The target is an excisionase-family DNA binding domain from Bacillota: MDDEILTVAQAAAYLKVSDKTVLKWIKNDKLVASLVGRIYRIKLSDINDYLAANSNGKKGVKSK

The starting binder is an antibody Fv: VH: QVQLVQSGAEVKKPGASVKVSCKASGYNFIYRSIHWVRQAPGQGLEWMGYIYPLVSFAKYNEKFKGKATMTSDTSASTAYMELSSLRSDDTAVYYCARALNQDHLYFGYWGQGTTVTVSS VL: DIVMTQSPSTLSASVGDRVTITCKASQSIESYLAWYQQKPGKAPKLLISDASSLQSGVPSRFSGSGSGTEFTLTISSLQPDDFATYFCQQYFDERLTFGQGTKLEIK

Structure prediction before any mutation:
Amino acid sequence: MDDEILTVAQAAAYLKVSDKTVLKWIKNDKLVASLVGRIYRIKLSDINDYLAANSNGKKGVKSK
Amino acid sequence: QVQLVQSGAEVKKPGASVKVSCKASGYNFIYRSIHWVRQAPGQGLEWMGYIYPLVSFAKYNEKFKGKATMTSDTSASTAYMELSSLRSDDTAVYYCARALNQDHLYFGYWGQGTTVTVSS
Amino acid sequence: DIVMTQSPSTLSASVGDRVTITCKASQSIESYLAWYQQKPGKAPKLLISDASSLQSGVPSRFSGSGSGTEFTLTISSLQPDDFATYFCQQYFDERLTFGQGTKLEIK
Repeated sequence: MDDEILTVAQAAAYLKVSDKTVLKWIKNDKLVASLVGRIYRIKLSDINDYLAANSNGKKGVKSK
Repeated sequence: QVQLVQSGAEVKKPGASVKVSCKASGYNFIYRSIHWVRQAPGQGLEWMGYIYPLVSFAKYNEKFKGKATMTSDTSASTAYMELSSLRSDDTAVYYCARALNQDHLYFGYWGQGTTVTVSS
Repeated sequence: DIVMTQSPSTLSASVGDRVTITCKASQSIESYLAWYQQKPGKAPKLLISDASSLQSGVPSRFSGSGSGTEFTLTISSLQPDDFATYFCQQYFDERLTFGQGTKLEIK
């Protein structure tokens, strides 16, 4: 099964944050993504890994 | 095998609305966007937007904001597009489509098309 | 929006002819271009991705080339099954756009 690939807008909706926040995480090397043309492509597995790494009592982490 | 099967042709009067369905099979429906593309009679193809069922997220071509509403029903593996306040220039064939692969936005799978005719 | 302009709008040709259809982008789209064939009453069929990559099951007489702003679809020896309308599409930007189409008619 192919890994699911999201755009910034789709990832933002999944994470319940703004597009700007997702872009900030990508540009600060916190969320792994590939740039294809003008479109960032983000693996769902990498989104979930990011969530798992920041889930245990890390309040305020989403603001980064 | 991936299939997209659309609802049948519609004839509507100006001012009415129409809801076109696109039933997907052969893949995990929630993980792939369903795009909508219109083709007016004798005209080219025009991308309208998509629904991403995993999070019920729709993105629209600005031209169709306020005209089209794109939704999905995960339990039925079905995407919908509703067109409101129909006018004669909404007469077109409407296709649903899915990208061939996850990396790039070109369409390997198409529904058969739904003809919507708006006439007074 | 990235405007995709096809030429010619209509092309008349005979079986066996070599035909070339051009697609121009209003800005560079690198190689993020697809070609589709559409027959009357049917959905479009993907022929070529990445400007030049032929899809599985598409006859080898079809070829694509170009990068940046100028792209061509070539049919080396036209067959009866090839009379259709052809569309290019850019996917460089998420705001997808198609060319207006080229109708290939029998002469």

The target site spans helical residues (Ala9, Gln10, Ala13, Tyr14, Leu44), strand residues (Val36, Ile39, Arg41) and loops (Asp3 to Thr7, Gly37, Arg38). The heavy chain mainly faces the stretch from Asp3 to Tyr14, while the light chain gathers around Gly37 and Arg38.

All structures and binding outcomes here are predictions, with no measured affinities behind them. Numbering runs sequentially along each chain and follows no antibody scheme. Each variant is made from and compared with the working design, the best so far.

## Variant 1: heavy-chain 52

What does heavy-chain p.Tyr52Leu do in CDR-H2?

Result: Predicted affinity holds about level, and the working design stays. Tyrosine rests against target Leu6 and Gln10, whereas leucine reaches only Gln10. An aromatic ring therefore seems dispensable here.

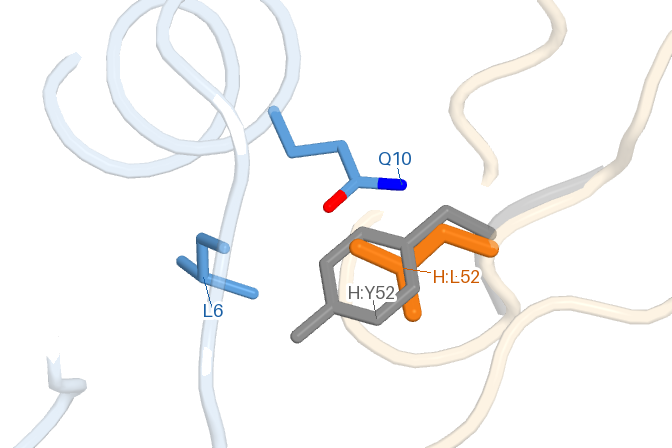
Heavy-chain p.Tyr52Leu, with the old side chain in gray, the new one in orange, and target Leu6 and Gln10 in blue. In every panel, a dashed line is a polar contact in that particular model; the discussion ignores those that don't recur across predictions.

## Variant 2: light-chain 32

How does light-chain p.Tyr32Asp fare in CDR-L1?

Result: Predicted affinity falls sharply, so tyrosine stays. Its ring lies against target Val36 and Gly37, and it hydrogen-bonds to the Gly37 backbone. With aspartate, the complex cannot be modelled reliably. A short, charged side chain probably cannot cover this nonpolar patch.

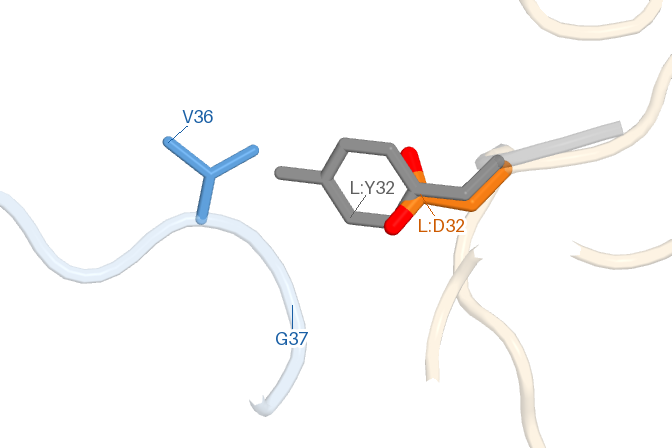
Light-chain p.Tyr32Asp beside target Val36 and Gly37.

## Variant 3: heavy-chain 55

What follows from heavy-chain p.Val55Trp in CDR-H2?

Result: The replacement is expected to hurt badly and is dropped. Valine sits against target Ala13 and Tyr14, while the tryptophan variant has no dependable binding geometry. The indole may be too bulky to fit against the helix.

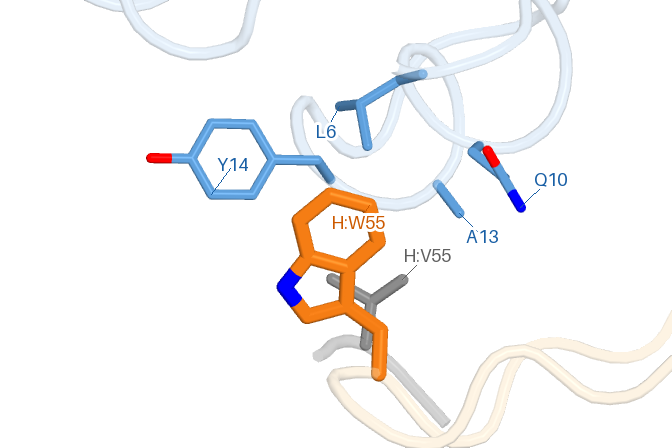
Heavy-chain p.Val55Trp with target Leu6, Gln10, Ala13 and Tyr14.

## Variant 4: heavy-chain 50

What is the effect of heavy-chain p.Tyr50Ser in CDR-H2?

Result: This variant is expected to be a weaker binder and is set aside. Tyrosine both touches target Gln10 and hydrogen-bonds to it, whereas serine makes no lasting target contact. Serine still has a hydroxyl, but apparently lacks the reach to use it.

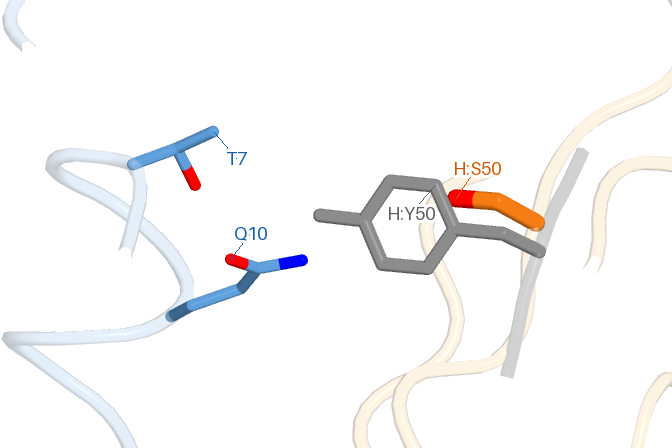
Heavy-chain p.Tyr50Ser near target Thr7 and Gln10.

## Variant 5: heavy-chain 102 and light-chain 94

What happens with heavy-chain p.Gln102Leu / light-chain p.Glu94Arg, in CDR-H3 and CDR-L3?

Result: Predicted affinity falls steeply, and neither replacement is kept. Heavy-chain Gln102 hydrogen-bonds to the backbone of target Asp3 and Ile5, lies against Glu4 and Ile5, and bonds to Arg41 through its own backbone. Light-chain Glu94 touches target Thr7 and Ile39.

The variant cannot be placed with confidence. Leucine cannot make side-chain hydrogen bonds and arginine reverses a charge, so either or both could be responsible.

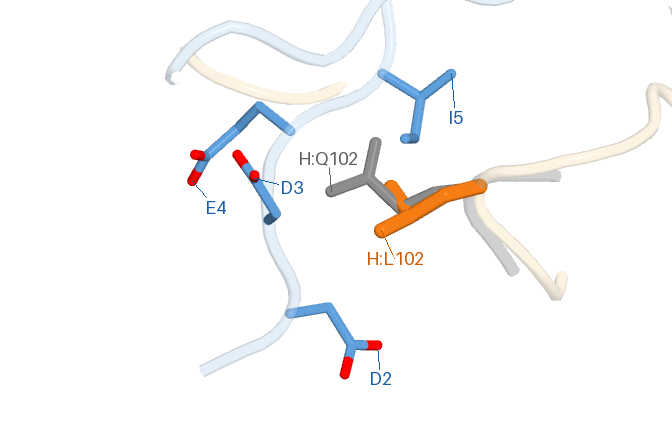
Heavy-chain p.Gln102Leu, laid onto the earlier design's pose, with target Asp2, Asp3, Glu4 and Ile5.

## Variant 6: heavy-chain 103

How does heavy-chain p.Asp103Gln fare in CDR-H3?

Result: Predicted affinity rises, and Gln103 joins the working design. Aspartate makes a backbone hydrogen bond to target Arg41, while glutamine instead settles against Ile5. A longer, neutral side chain may better suit this hydrophobic residue, which follows a run of acidic ones.

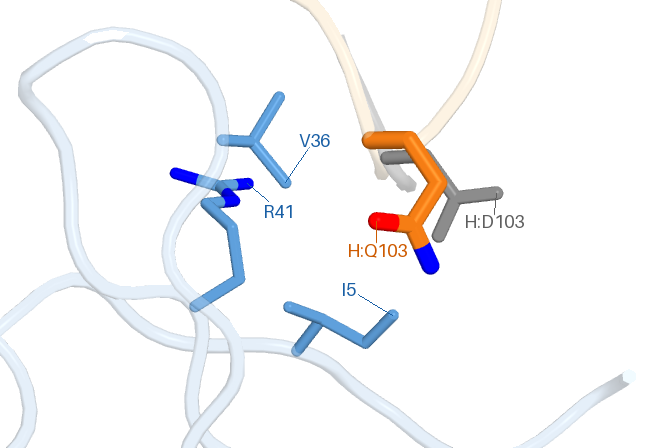
Heavy-chain p.Asp103Gln among target Ile5, Val36 and Arg41.

## Variant 7: light-chain 93

What does light-chain p.Asp93Glu do in CDR-L3?

Result: Predicted affinity is essentially unchanged, so aspartate remains. Both acids form a salt bridge with target Arg38, whose flexible side chain can probably accommodate the extra length.

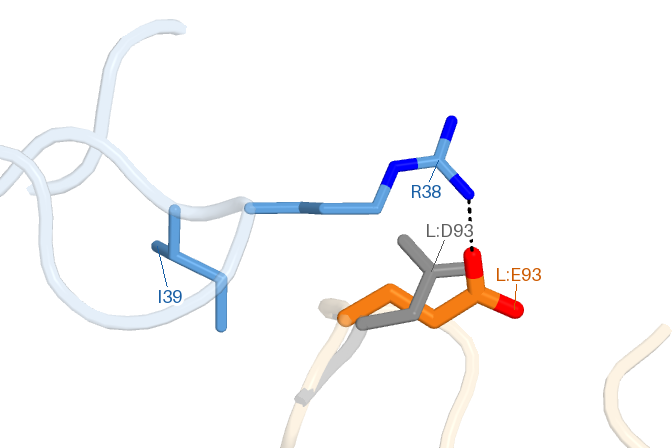
Light-chain p.Asp93Glu beside target Arg38 and Ile39.

## Variant 8: light-chain 94

What follows from light-chain p.Glu94Leu in CDR-L3?

Result: A much weaker binder is expected, and glutamate stays. In the working design it touches target Ile39, while leucine touches both Thr7 and Ile39. These contacts do not explain the loss, though glutamate's charge or polarity may matter.

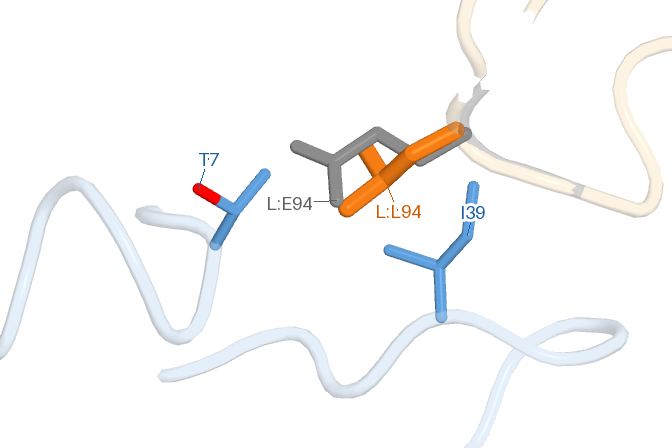
Light-chain p.Glu94Leu with target Thr7 and Ile39.

## Variant 9: heavy-chain 52

What is the effect of heavy-chain p.Tyr52Val?

Result: Valine is expected to hurt greatly and is not kept. Tyrosine's contacts with target Leu6 and Gln10 give way to an uncertain binding geometry. Since leucine is tolerated in variant 1, valine's shorter reach or its branching next to the backbone is a likelier cause than the missing ring.

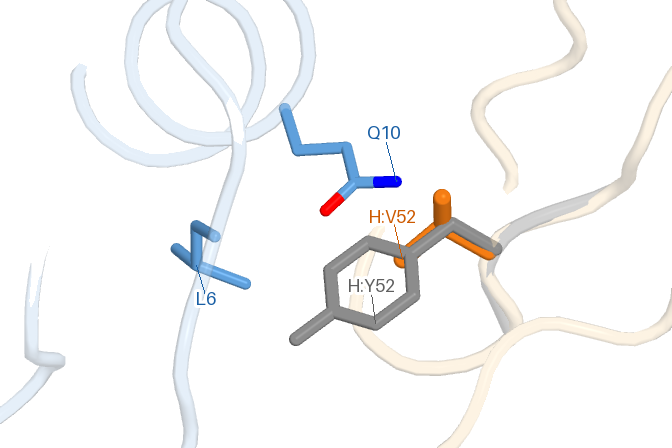
Heavy-chain p.Tyr52Val near target Leu6 and Gln10.

## Variant 10: heavy-chain 52

How does heavy-chain p.Tyr52Arg compare?

Result: Predicted affinity falls a long way, leaving tyrosine in place. No trustworthy model of the complex emerges with arginine. It has ample length, but its charge is probably unwelcome where tyrosine meets target Leu6 and Gln10.

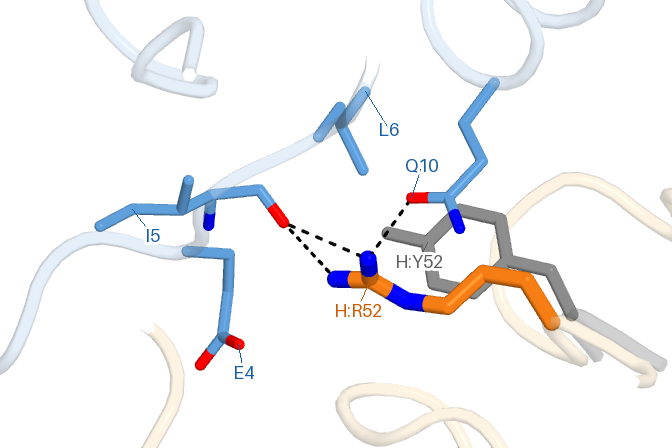
Heavy-chain p.Tyr52Arg with target Glu4, Ile5, Leu6 and Gln10.

## Variant 11: light-chain 92

What does light-chain p.Phe92Tyr do in CDR-L3?

Result: The replacement is expected to make little difference, and phenylalanine stays. Both rings lie against target Gly37 and Arg38, and both residues form a backbone-to-backbone hydrogen bond with Arg38. The added hydroxyl finds no new target partner.

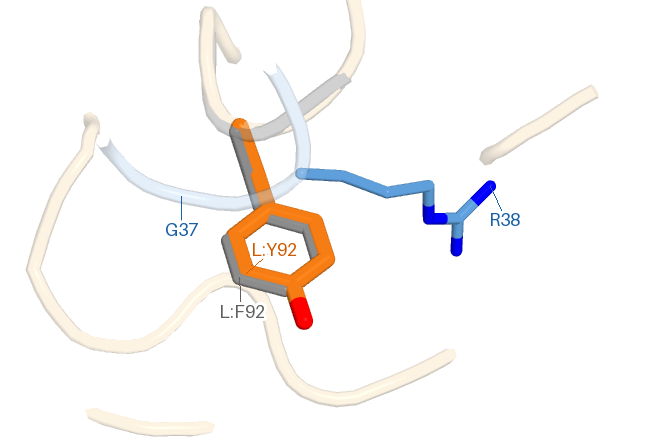
Light-chain p.Phe92Tyr beside target Gly37 and Arg38.

## Variant 12: heavy-chain 33 and light-chain 92

What happens with heavy-chain p.Ser33His / light-chain p.Phe92Ser, in CDR-H1 and CDR-L3?

Result: This variant is expected to be a far weaker binder and is discarded. In the working design, heavy-chain Ser33 hydrogen-bonds to target Gln10, and light-chain Phe92 covers target Gly37 and Arg38. The new contacts cannot be assigned reliably. Histidine may crowd Gln10 and serine may leave the loop uncovered, but the two effects cannot be separated.

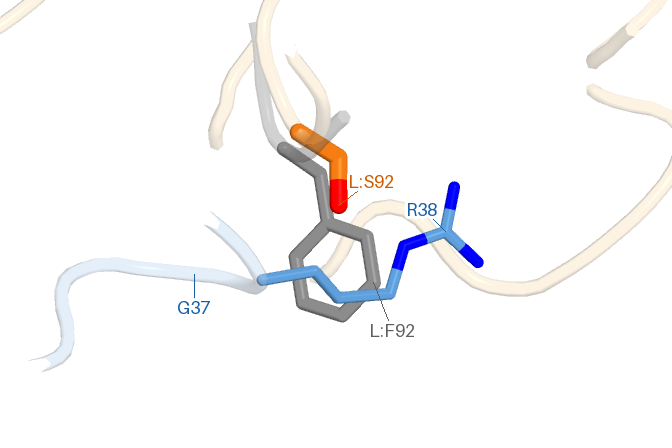
Light-chain p.Phe92Ser with target Gly37 and Arg38.

## Variant 13: heavy-chain 57

What follows from heavy-chain p.Phe57Leu in CDR-H2?

Result: Leucine is expected to help and enters the working design. It keeps phenylalanine's contacts with target Ala9 and Ala13 and adds Gln10, although heavy-chain Tyr50 stops packing against Gln10. A smaller, branched side chain may follow this helix surface better than a flat ring.

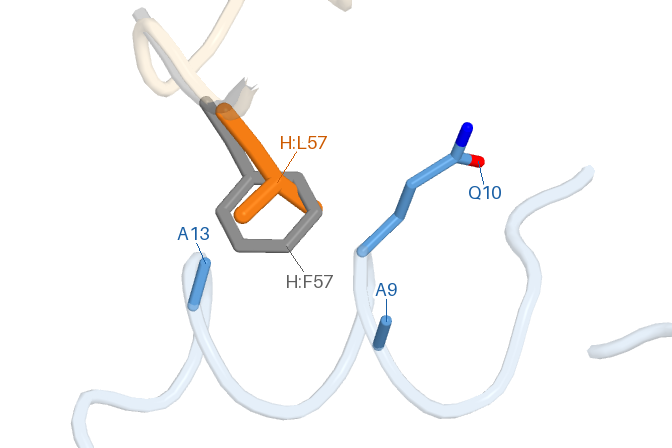
Heavy-chain p.Phe57Leu near target Ala9, Gln10 and Ala13.

## Variant 14: heavy-chain 52 and 104

How does heavy-chain p.Tyr52Phe / p.His104Lys fare, in CDR-H2 and CDR-H3?

Result: Predicted affinity scarcely moves, so the pair is not carried forward. Phenylalanine preserves the contacts with target Leu6 and Gln10. Lysine rests on target Val36, which histidine only grazes, and heavy-chain Gln103 gains contact with target Arg41. The added packing brings no evident net benefit.

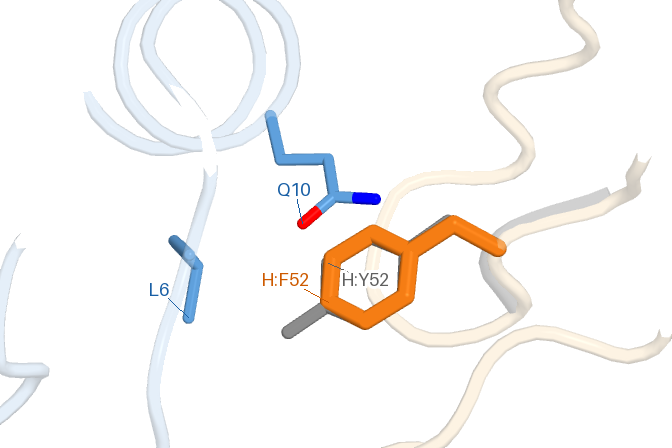
Heavy-chain p.Tyr52Phe beside target Leu6 and Gln10.

## Variant 15: heavy-chain 52 and light-chain 92

What is the effect of heavy-chain p.Tyr52Phe / light-chain p.Phe92Ile?

Result: A stronger binder is expected, and both replacements join the working design. Heavy-chain Phe52 still meets target Leu6 and Gln10. Light-chain Ile92 keeps the packing against target Gly37 and Arg38 and the backbone bond to Arg38.

The new contacts lie elsewhere in the light chain: Ser28 makes a backbone hydrogen bond to target Arg38, Asp93 leans on that same arginine, and Glu94 touches target Thr7. Isoleucine may let these loops settle closer, but neither replacement is tested alone, so the credit belongs to the pair.

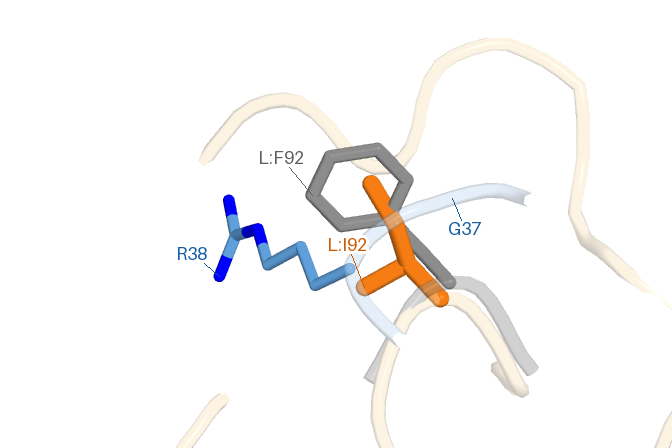
Light-chain p.Phe92Ile with target Gly37 and Arg38.

## Variant 16: heavy-chain 104

What does heavy-chain p.His104Tyr do in CDR-H3?

Result: Predicted affinity stays about the same, and histidine remains. Histidine brushes target Val36 and Arg41, while tyrosine makes fuller contact with Val36. As with lysine, that contact seems to add little.

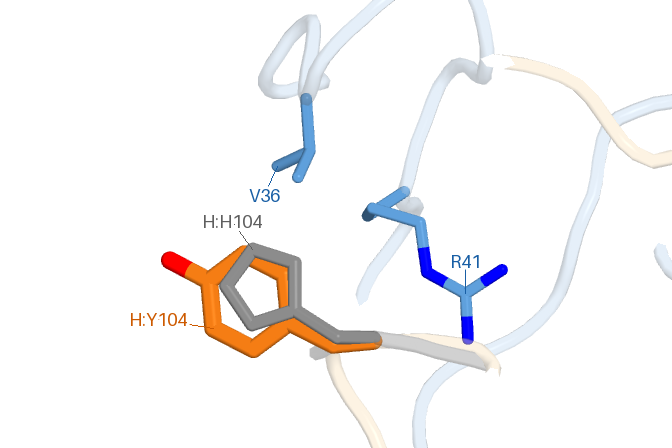
Heavy-chain p.His104Tyr near target Val36 and Arg41.

## What the predictions favor

The best design overall is variant 15: VH: QVQLVQSGAEVKKPGASVKVSCKASGYNFIYRSIHWVRQAPGQGLEWMGYIFPLVSLAKYNEKFKGKATMTSDTSASTAYMELSSLRSDDTAVYYCARALNQQHLYFGYWGQGTTVTVSS VL: DIVMTQSPSTLSASVGDRVTITCKASQSIESYLAWYQQKPGKAPKLLISDASSLQSGVPSRFSGSGSGTEFTLTISSLQPDDFATYFCQQYIDERLTFGQGTKLEIK

It carries heavy-chain p.Tyr52Phe / p.Phe57Leu / p.Asp103Gln and light-chain p.Phe92Ile. Its interface is modelled with confidence, and it is expected to be a far stronger binder than the start.

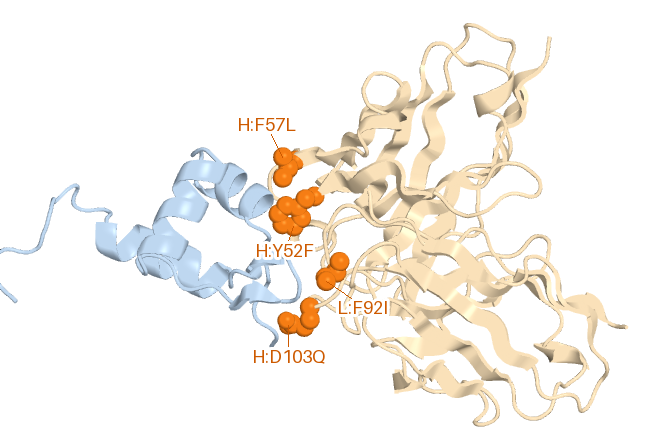
The whole final complex, with the target in pale blue, the binder in pale orange, and side chains that differ from the start as orange spheres.

Around the target helix and Leu6, the predictions favor well-fitted hydrophobic side chains on the heavy chain: Leu57, compact Val55, and a ring or leucine at 52. Target Gln10 takes hydrogen bonds from heavy-chain Ser33 and Tyr50. Near the target's acidic N-terminus, they favor neutral, polar glutamines at heavy-chain 102 and 103. The reason at 103 is uncertain, since the final model shows a backbone bond to target Arg41 in place of the Ile5 contact.

On the light chain, they favor Tyr32 and a substantial hydrophobic residue at 92 against target Gly37 and its neighbors, either acid at 93 for target Arg38, and glutamate at 94.

The replacements to avoid are heavy-chain serine at 50, valine or arginine at 52 and tryptophan at 55, along with light-chain aspartate at 32 and leucine at 94. Heavy-chain Leu102 with light-chain Arg94, and heavy-chain His33 with light-chain Ser92, are disfavored as pairs. Across this site, suitable size and polarity appear to matter more for predicted affinity than extra contacts alone.